Mutations in a nanobody against a bacterial single-stranded DNA-binding protein

The target is a single-stranded DNA-binding protein from Gammaproteobacteria: MAGINKVIIVGRLGNDPELRTMPNGDSVAKISVATSTEWTDKVSGDKKQATEWHSIIAFRNLADIIGKYLKKGSQVYVEGKLRTRKWQAQDGTDRWTTEIIATG

The starting nanobody, numbered sequentially rather than by an antibody scheme: QVQLAETGGGLVQPGGARTLSCAASESISNFEVMGWYRQAPGKPRELVAEIEVLGNIKYGDSLKGRFTISRDNAANTVNLQMNNLAPEDTALYYCNAVMWGGDDLPNYWGQGTQVTVSS

All structures and binding outcomes described here are computed, and none is measured.

Step 1 makes the mutation V33→A in CDR1, and predicted affinity falls sharply. The valine rests against the target's M22 and F59, whereas the alanine variant cannot be placed on the target with confidence. The methyl groups that alanine lacks probably fill an important space between these hydrophobic side chains. The starting design remains the incumbent, the best design so far.

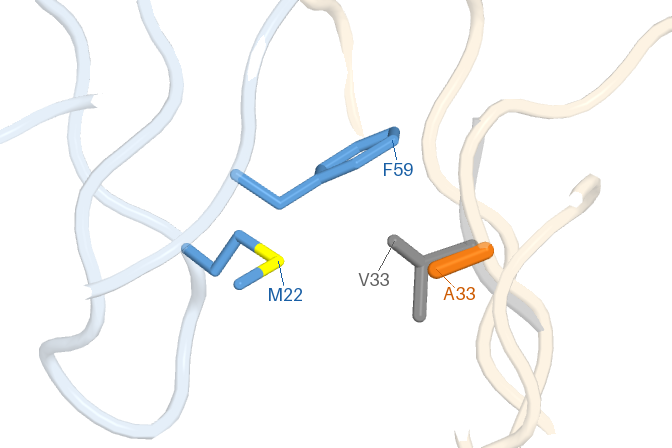
V33→A, laid onto the earlier design's pose, with the old side chain in gray, the new one in orange and target residues M22 and F59 in blue. Each close-up shows one of several predicted models, with close polar atoms joined by dashes; the discussion ignores those that don't recur across predictions.

Step 2 pairs L54→Y in CDR2 with L105→T in CDR3 and scores far below the incumbent. Binder L54 lies against the target's K81 and I101, and binder L105 against the target's R20 and V28. With both leucines replaced, no reliable binding mode emerges. Either the bulkier tyrosine or the smaller, more polar threonine could be responsible.

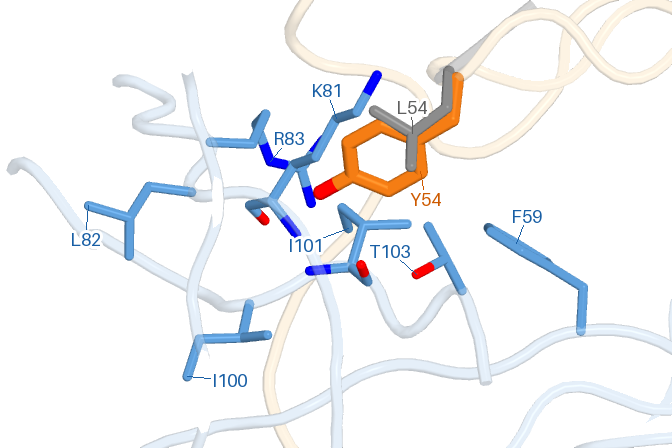
L54→Y, laid onto the earlier design's pose, near target residues including K81, R83 and I101.

In step 3, N107→H in CDR3 is computed to be strongly unfavorable. The asparagine sits against P23 in a target loop, and with histidine the arrangement of the complex becomes uncertain. The larger, rigid ring may not fit beside the proline.

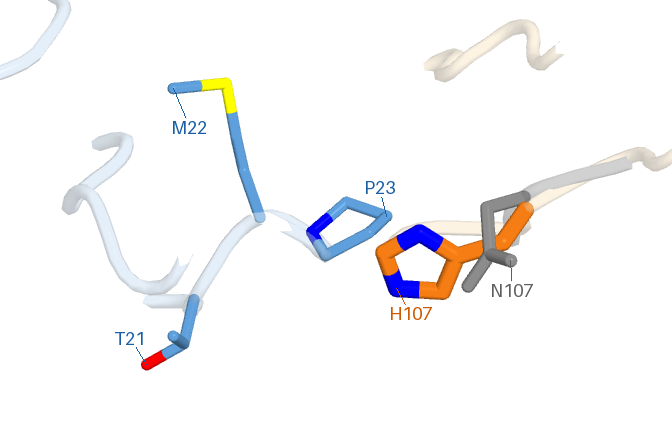
N107→H beside target residues T21, M22 and P23.

Step 4 tries N107→S at the same position, and predicted affinity rises. Serine only grazes the target's P23, so the gain does not come from added contact. Taken with the histidine result, this suggests that a small side chain lets the target loop settle more comfortably against the nanobody. The S107 design becomes the incumbent.

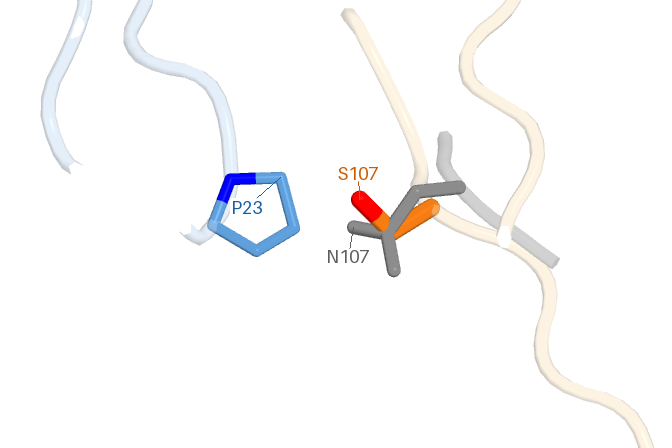
N107→S beside target residue P23.

Step 5 combines V98→Y and G101→L, both in CDR3, and is predicted to impair binding. Where the valine just brushes the target's P23, tyrosine presses against both M22 and P23. Binder position 101 has no lasting contact before or after, while binder D103 now lies near the like charge of the target's E18. Crowding by the ring or that repulsion might outweigh the added contact, but this step alone cannot separate the mutations.

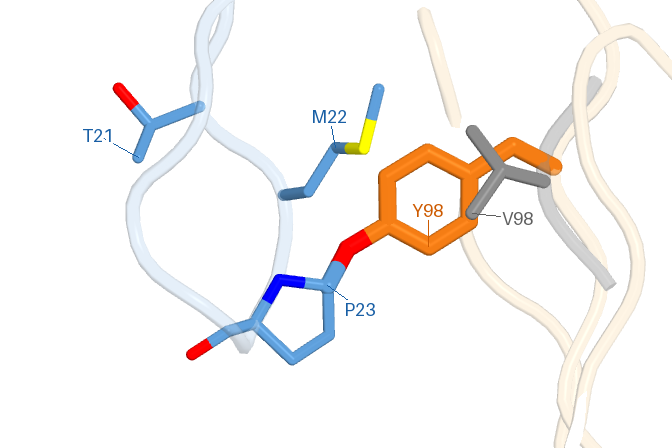
V98→Y with target residues T21, M22 and P23.

With E52→D in CDR2, step 6 scores below the incumbent. Glutamate both lies along the target's F59 and forms a salt bridge with its R60. Aspartate, a methylene shorter, keeps the bridge but loses the ring. Nearby, binder K58 stops leaning on target R60, and binder L54 trades target K81 for T103. The position appears to need reach as well as charge.

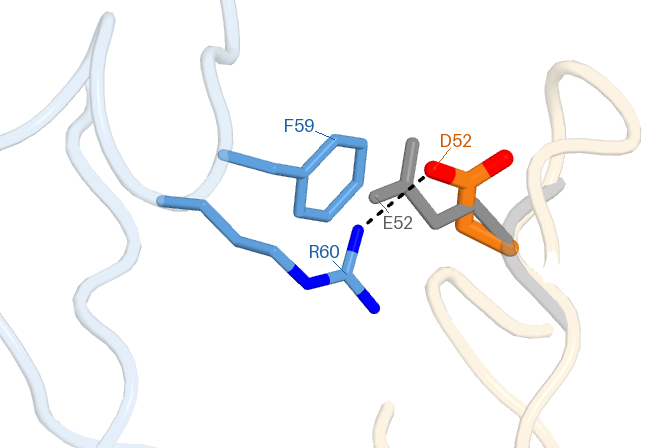
E52→D with target residues F59 and R60.

Step 7 introduces S29→L in CDR1, and predicted affinity is essentially unchanged. Both side chains make only glancing contact with the target's R83, so the added hydrophobic surface seems to find nothing to cover. Binder V53 loses its contact with that arginine at no evident net cost. The incumbent keeps its serine.

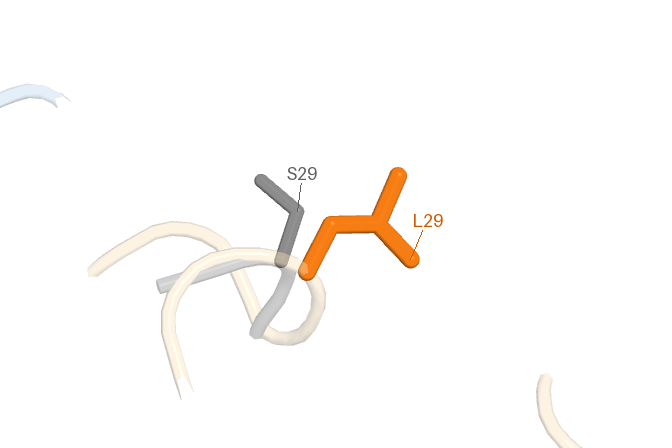
S29→L, with no target residue close enough to be drawn.

Step 8 changes neighboring CDR2 residues, V53→M and L54→Y, and predicted affinity is much lower. The valine fits among the target's F59, R83 and I101, but methionine retains only R83. Tyrosine keeps the leucine's contacts with target K81 and I101, adding R83 and a hydrogen bond to the backbone of target L82. Binder D103 again approaches target E18. Losing the valine's hydrophobic fit is a plausible cause, although tyrosine also features in step 2 and cannot be cleared.

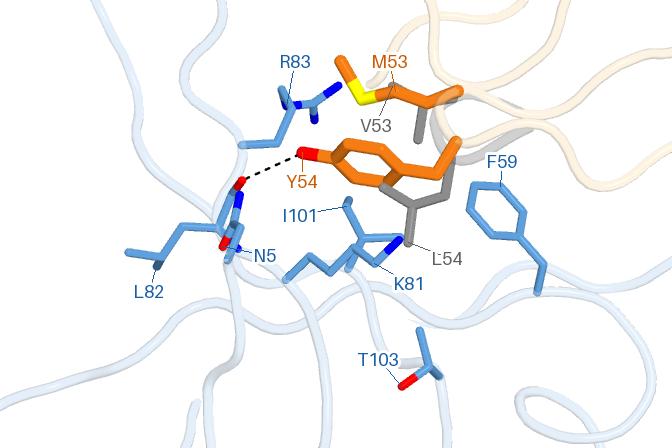
V53→M and L54→Y among target residues including F59, K81, L82, R83 and I101.

Step 9 makes G101→L alone, which is computed to be favorable. Neither residue holds a steady contact with the target, so the contacts do not explain the gain. Replacing a flexible glycine may restrict CDR3 to a useful shape. Because step 5 differs from this design only by V98→Y, the loss there points to the tyrosine. The new incumbent carries L101 and S107.

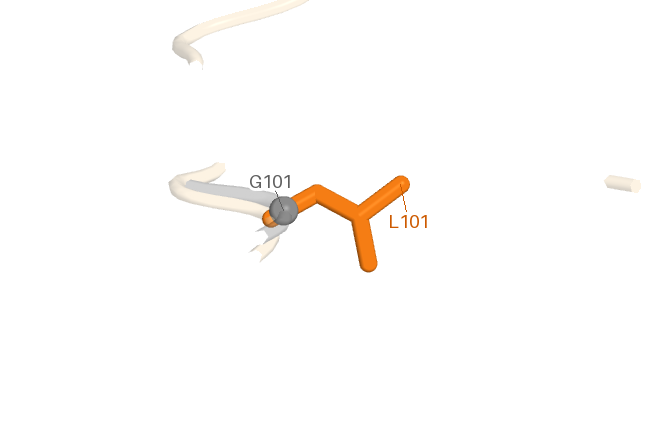
G101→L, with no target residue near enough to appear.

In step 10, V33→L in CDR1 comes with D103→Y in CDR3, and predicted affinity falls. Leucine keeps the valine's contact with target M22 but loses F59. Tyrosine preserves the backbone hydrogen bond to target R20 and adds contact with target E18, while the backbone bond from binder G102 to target K30 disappears. Neither mutation is isolated, but alongside step 1 the result is consistent with a site at binder position 33 that suits valine's size and shape.

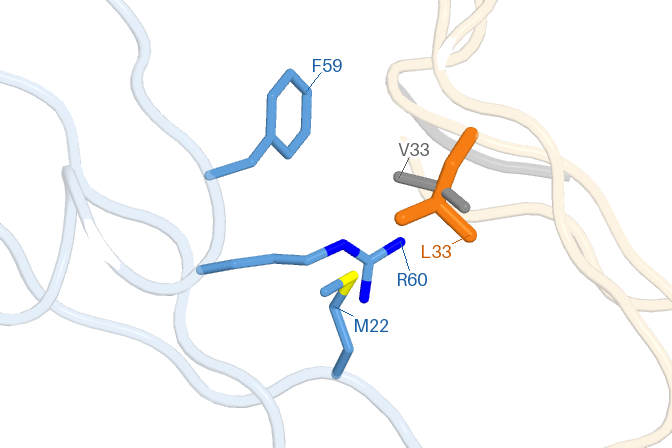
V33→L with target residues M22, F59 and R60.

Step 11 joins E52→D to V53→I in CDR2 and is computed to be unfavorable. Isoleucine meets the target's F59 and I101, as valine does in the incumbent. Aspartate again holds target R60 while giving up F59, and binder K58 again withdraws from that arginine. The resemblance to step 6 suggests that the shorter acid accounts for the loss, leaving isoleucine's own effect unknown.

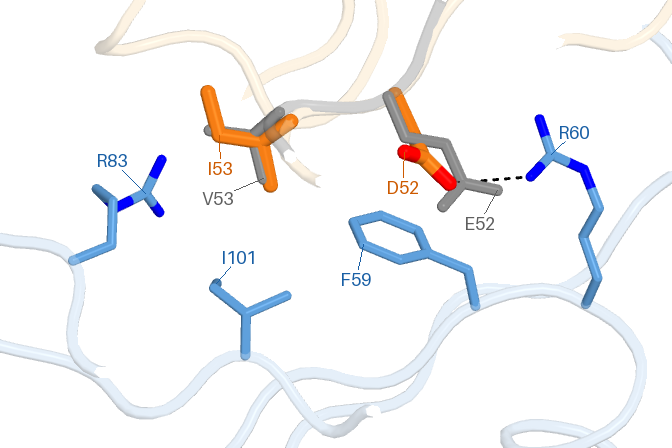
E52→D and V53→I with target residues F59, R60, R83 and I101.

Step 12, D104→G in CDR3, scores about level with the incumbent. Either residue only skims the target's R20, so the acidic side chain seems to contribute little. Binder W100 loses contact with target I57, and binder G102 loses its backbone bond to target K30, without a clear penalty. The mutation is not carried forward.

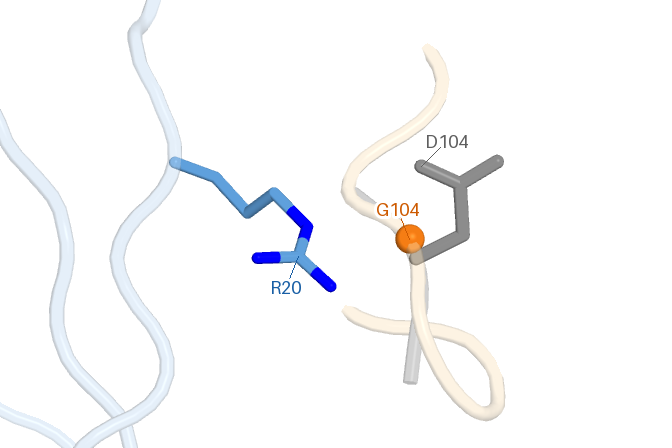
D104→G near target residue R20.

Step 13 makes L105→Q in CDR3 and is predicted to impair binding severely. Leucine covers the target's V28 and R20, whose long side chain offers a nonpolar stretch below its charged tip. The glutamine variant has no dependable placement, probably because a polar amide suits this patch poorly. The threonine at this position in step 2 may have had the same difficulty.

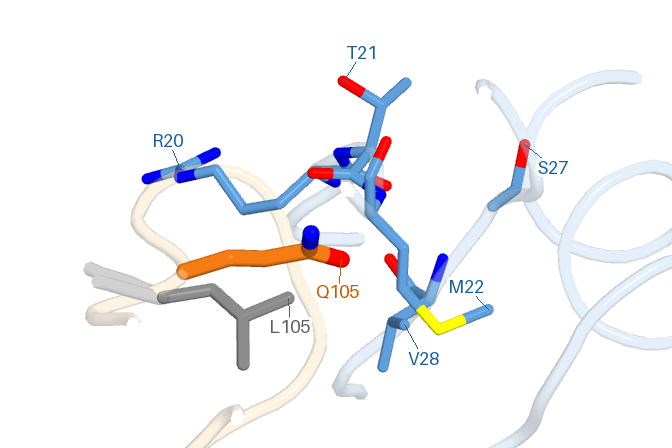
L105→Q, laid onto the earlier design's pose, near target residues including R20, M22 and V28.

For W100→N in CDR3, step 14, predicted affinity is far lower. Tryptophan spreads across the target's E18, R20, V28, A29, K30 and I57, and its backbone hydrogen-bonds to target R85. With asparagine, the prediction settles on no convincing complex. A short polar group presumably cannot replace the broad ring's coverage of these strands.

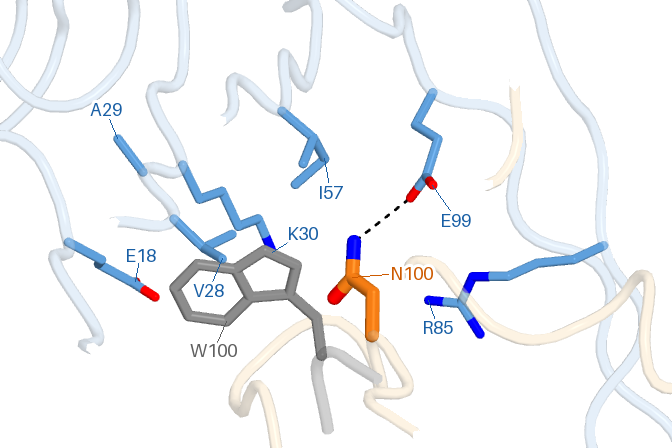
W100→N, laid onto the earlier design's pose, near target residues including E18, V28, K30, I57 and R85.

Step 15 tries L105→I, which scores below the incumbent. Isoleucine reaches the same target residues, R20 and V28, while target I57 loses binder W100 and gains binder E32. These shifts offer no clear explanation, since the same tryptophan contact is lost harmlessly in step 12. Hydrophobic character seems enough to preserve the binding mode, but branching next to the backbone may fit less well.

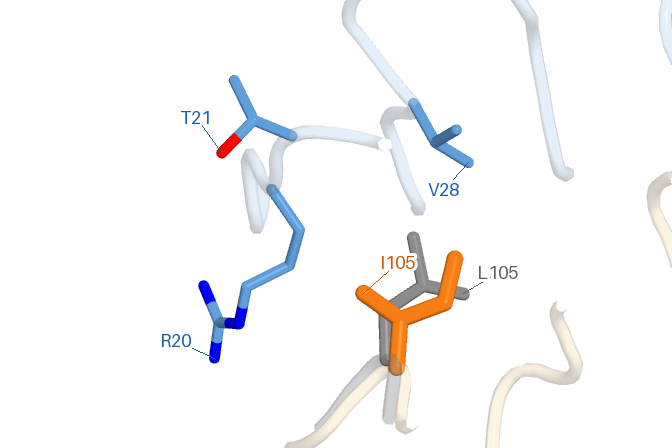
L105→I with target residues R20, T21 and V28.

In step 16, G102→V in CDR3 is computed to be highly unfavorable. Glycine makes a backbone hydrogen bond to target K30, whereas valine has only a faint contact with target E18. That bond also vanishes in step 12, so its loss is unlikely to be the whole cause. More probably, the loop needs a backbone geometry or close approach that glycine allows and valine resists.

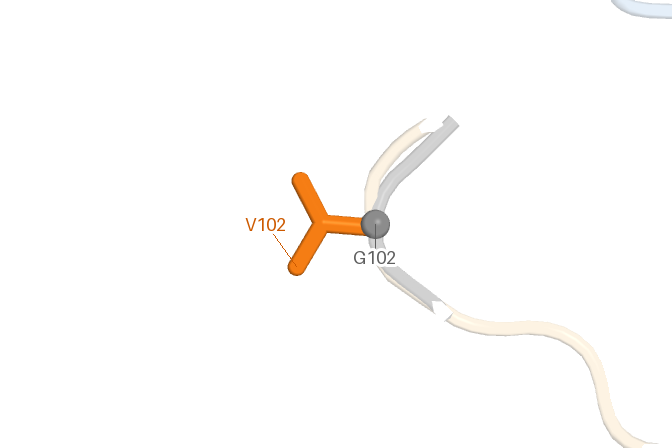
G102→V, with no target residue within drawing range.

Step 17 combines S29→D in CDR1 with E50→T in CDR2, and predicted affinity stays about the same. Binder position 29 goes from a marginal contact with target R83 to a backbone hydrogen bond. Threonine keeps the glutamate's hydrogen bond to target N24 and nestles against that residue, giving up both the salt bridge to target R60 and the repulsion from target D26. Binder K58 shifts from R60 toward N24 and D26 on the target, while binder E52 comes near the like charge of D26. Gains and losses may cancel, and neither mutation is kept.

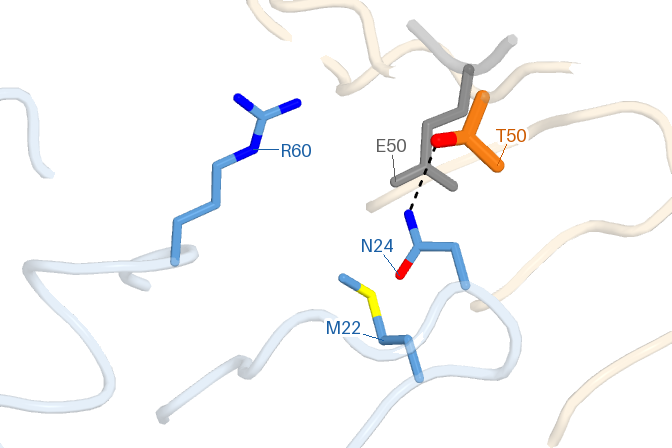
E50→T with target residues M22, N24 and R60.

Step 18 pairs N30→D in CDR1 with V98→L in CDR3 and is predicted to improve binding. Aspartate keeps the hydrogen bond to the backbone of target K86 and rests against K86 instead of R85. A negative charge may suit this basic stretch, although no salt bridge appears. Leucine replaces the valine's light touches on target M22 and P23 with firmer contact on M22, without pressing on P23 as tyrosine does.

Elsewhere, binder Y37 gains a hydrogen bond to target N24, and binder E50 draws against target R60. Binder W100 leaves target V28 and exchanges its backbone bond to target R85 for close contact, and binder G102 loses its bond to target K30. Neither mutation can be credited alone, and both are carried forward.

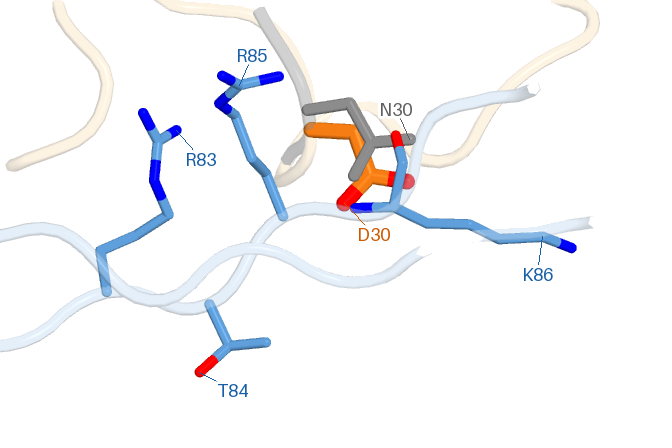
N30→D with target residues R83, T84, R85 and K86.

The best design overall carries N30→D, V98→L, G101→L and N107→S. Its modelled interface is confident, and its predicted affinity is far higher than that of the starting nanobody.

Its sequence: QVQLAETGGGLVQPGGARTLSCAASESISDFEVMGWYRQAPGKPRELVAEIEVLGNIKYGDSLKGRFTISRDNAANTVNLQMNNLAPEDTALYYCNALMWLGDDLPSYWGQGTQVTVSS

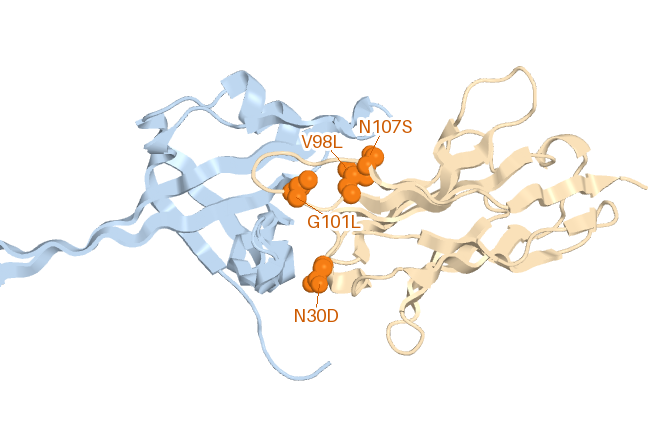
The whole final complex, with the target in pale blue, the binder in pale orange and the side chains that differ from the start as orange spheres.

The predictions favor a binder that lays well-fitted hydrophobic side chains across this target's strands. The clearest anchors are a broad aromatic at binder position 100, facing target R20, K30, I57 and R85, leucine at 105 over target R20 and V28, and valine at 33 against target M22 and F59. Binder V53 and L54 extend this surface to target I101, though they are changed only in combinations. Glutamate is preferred to aspartate at binder position 52, apparently because it reaches target F59 while pairing with R60. The binder's framework residues Y37, L47 and W109 meet the target's P23 and N24 loop and remain untested.

Around these anchors, the predictions favor a binder with a small serine at 107, leucine at 101, glycine at 102, and D30 together with L98. They are largely indifferent to the changes tried at 29 and 104, and to threonine at 50 alongside D29. They argue against shrinking V33 or E52, replacing W100 with a small polar residue, making position 105 polar or beta-branched, putting valine at 102, and placing rings at 98 or 107 beside the target's P23.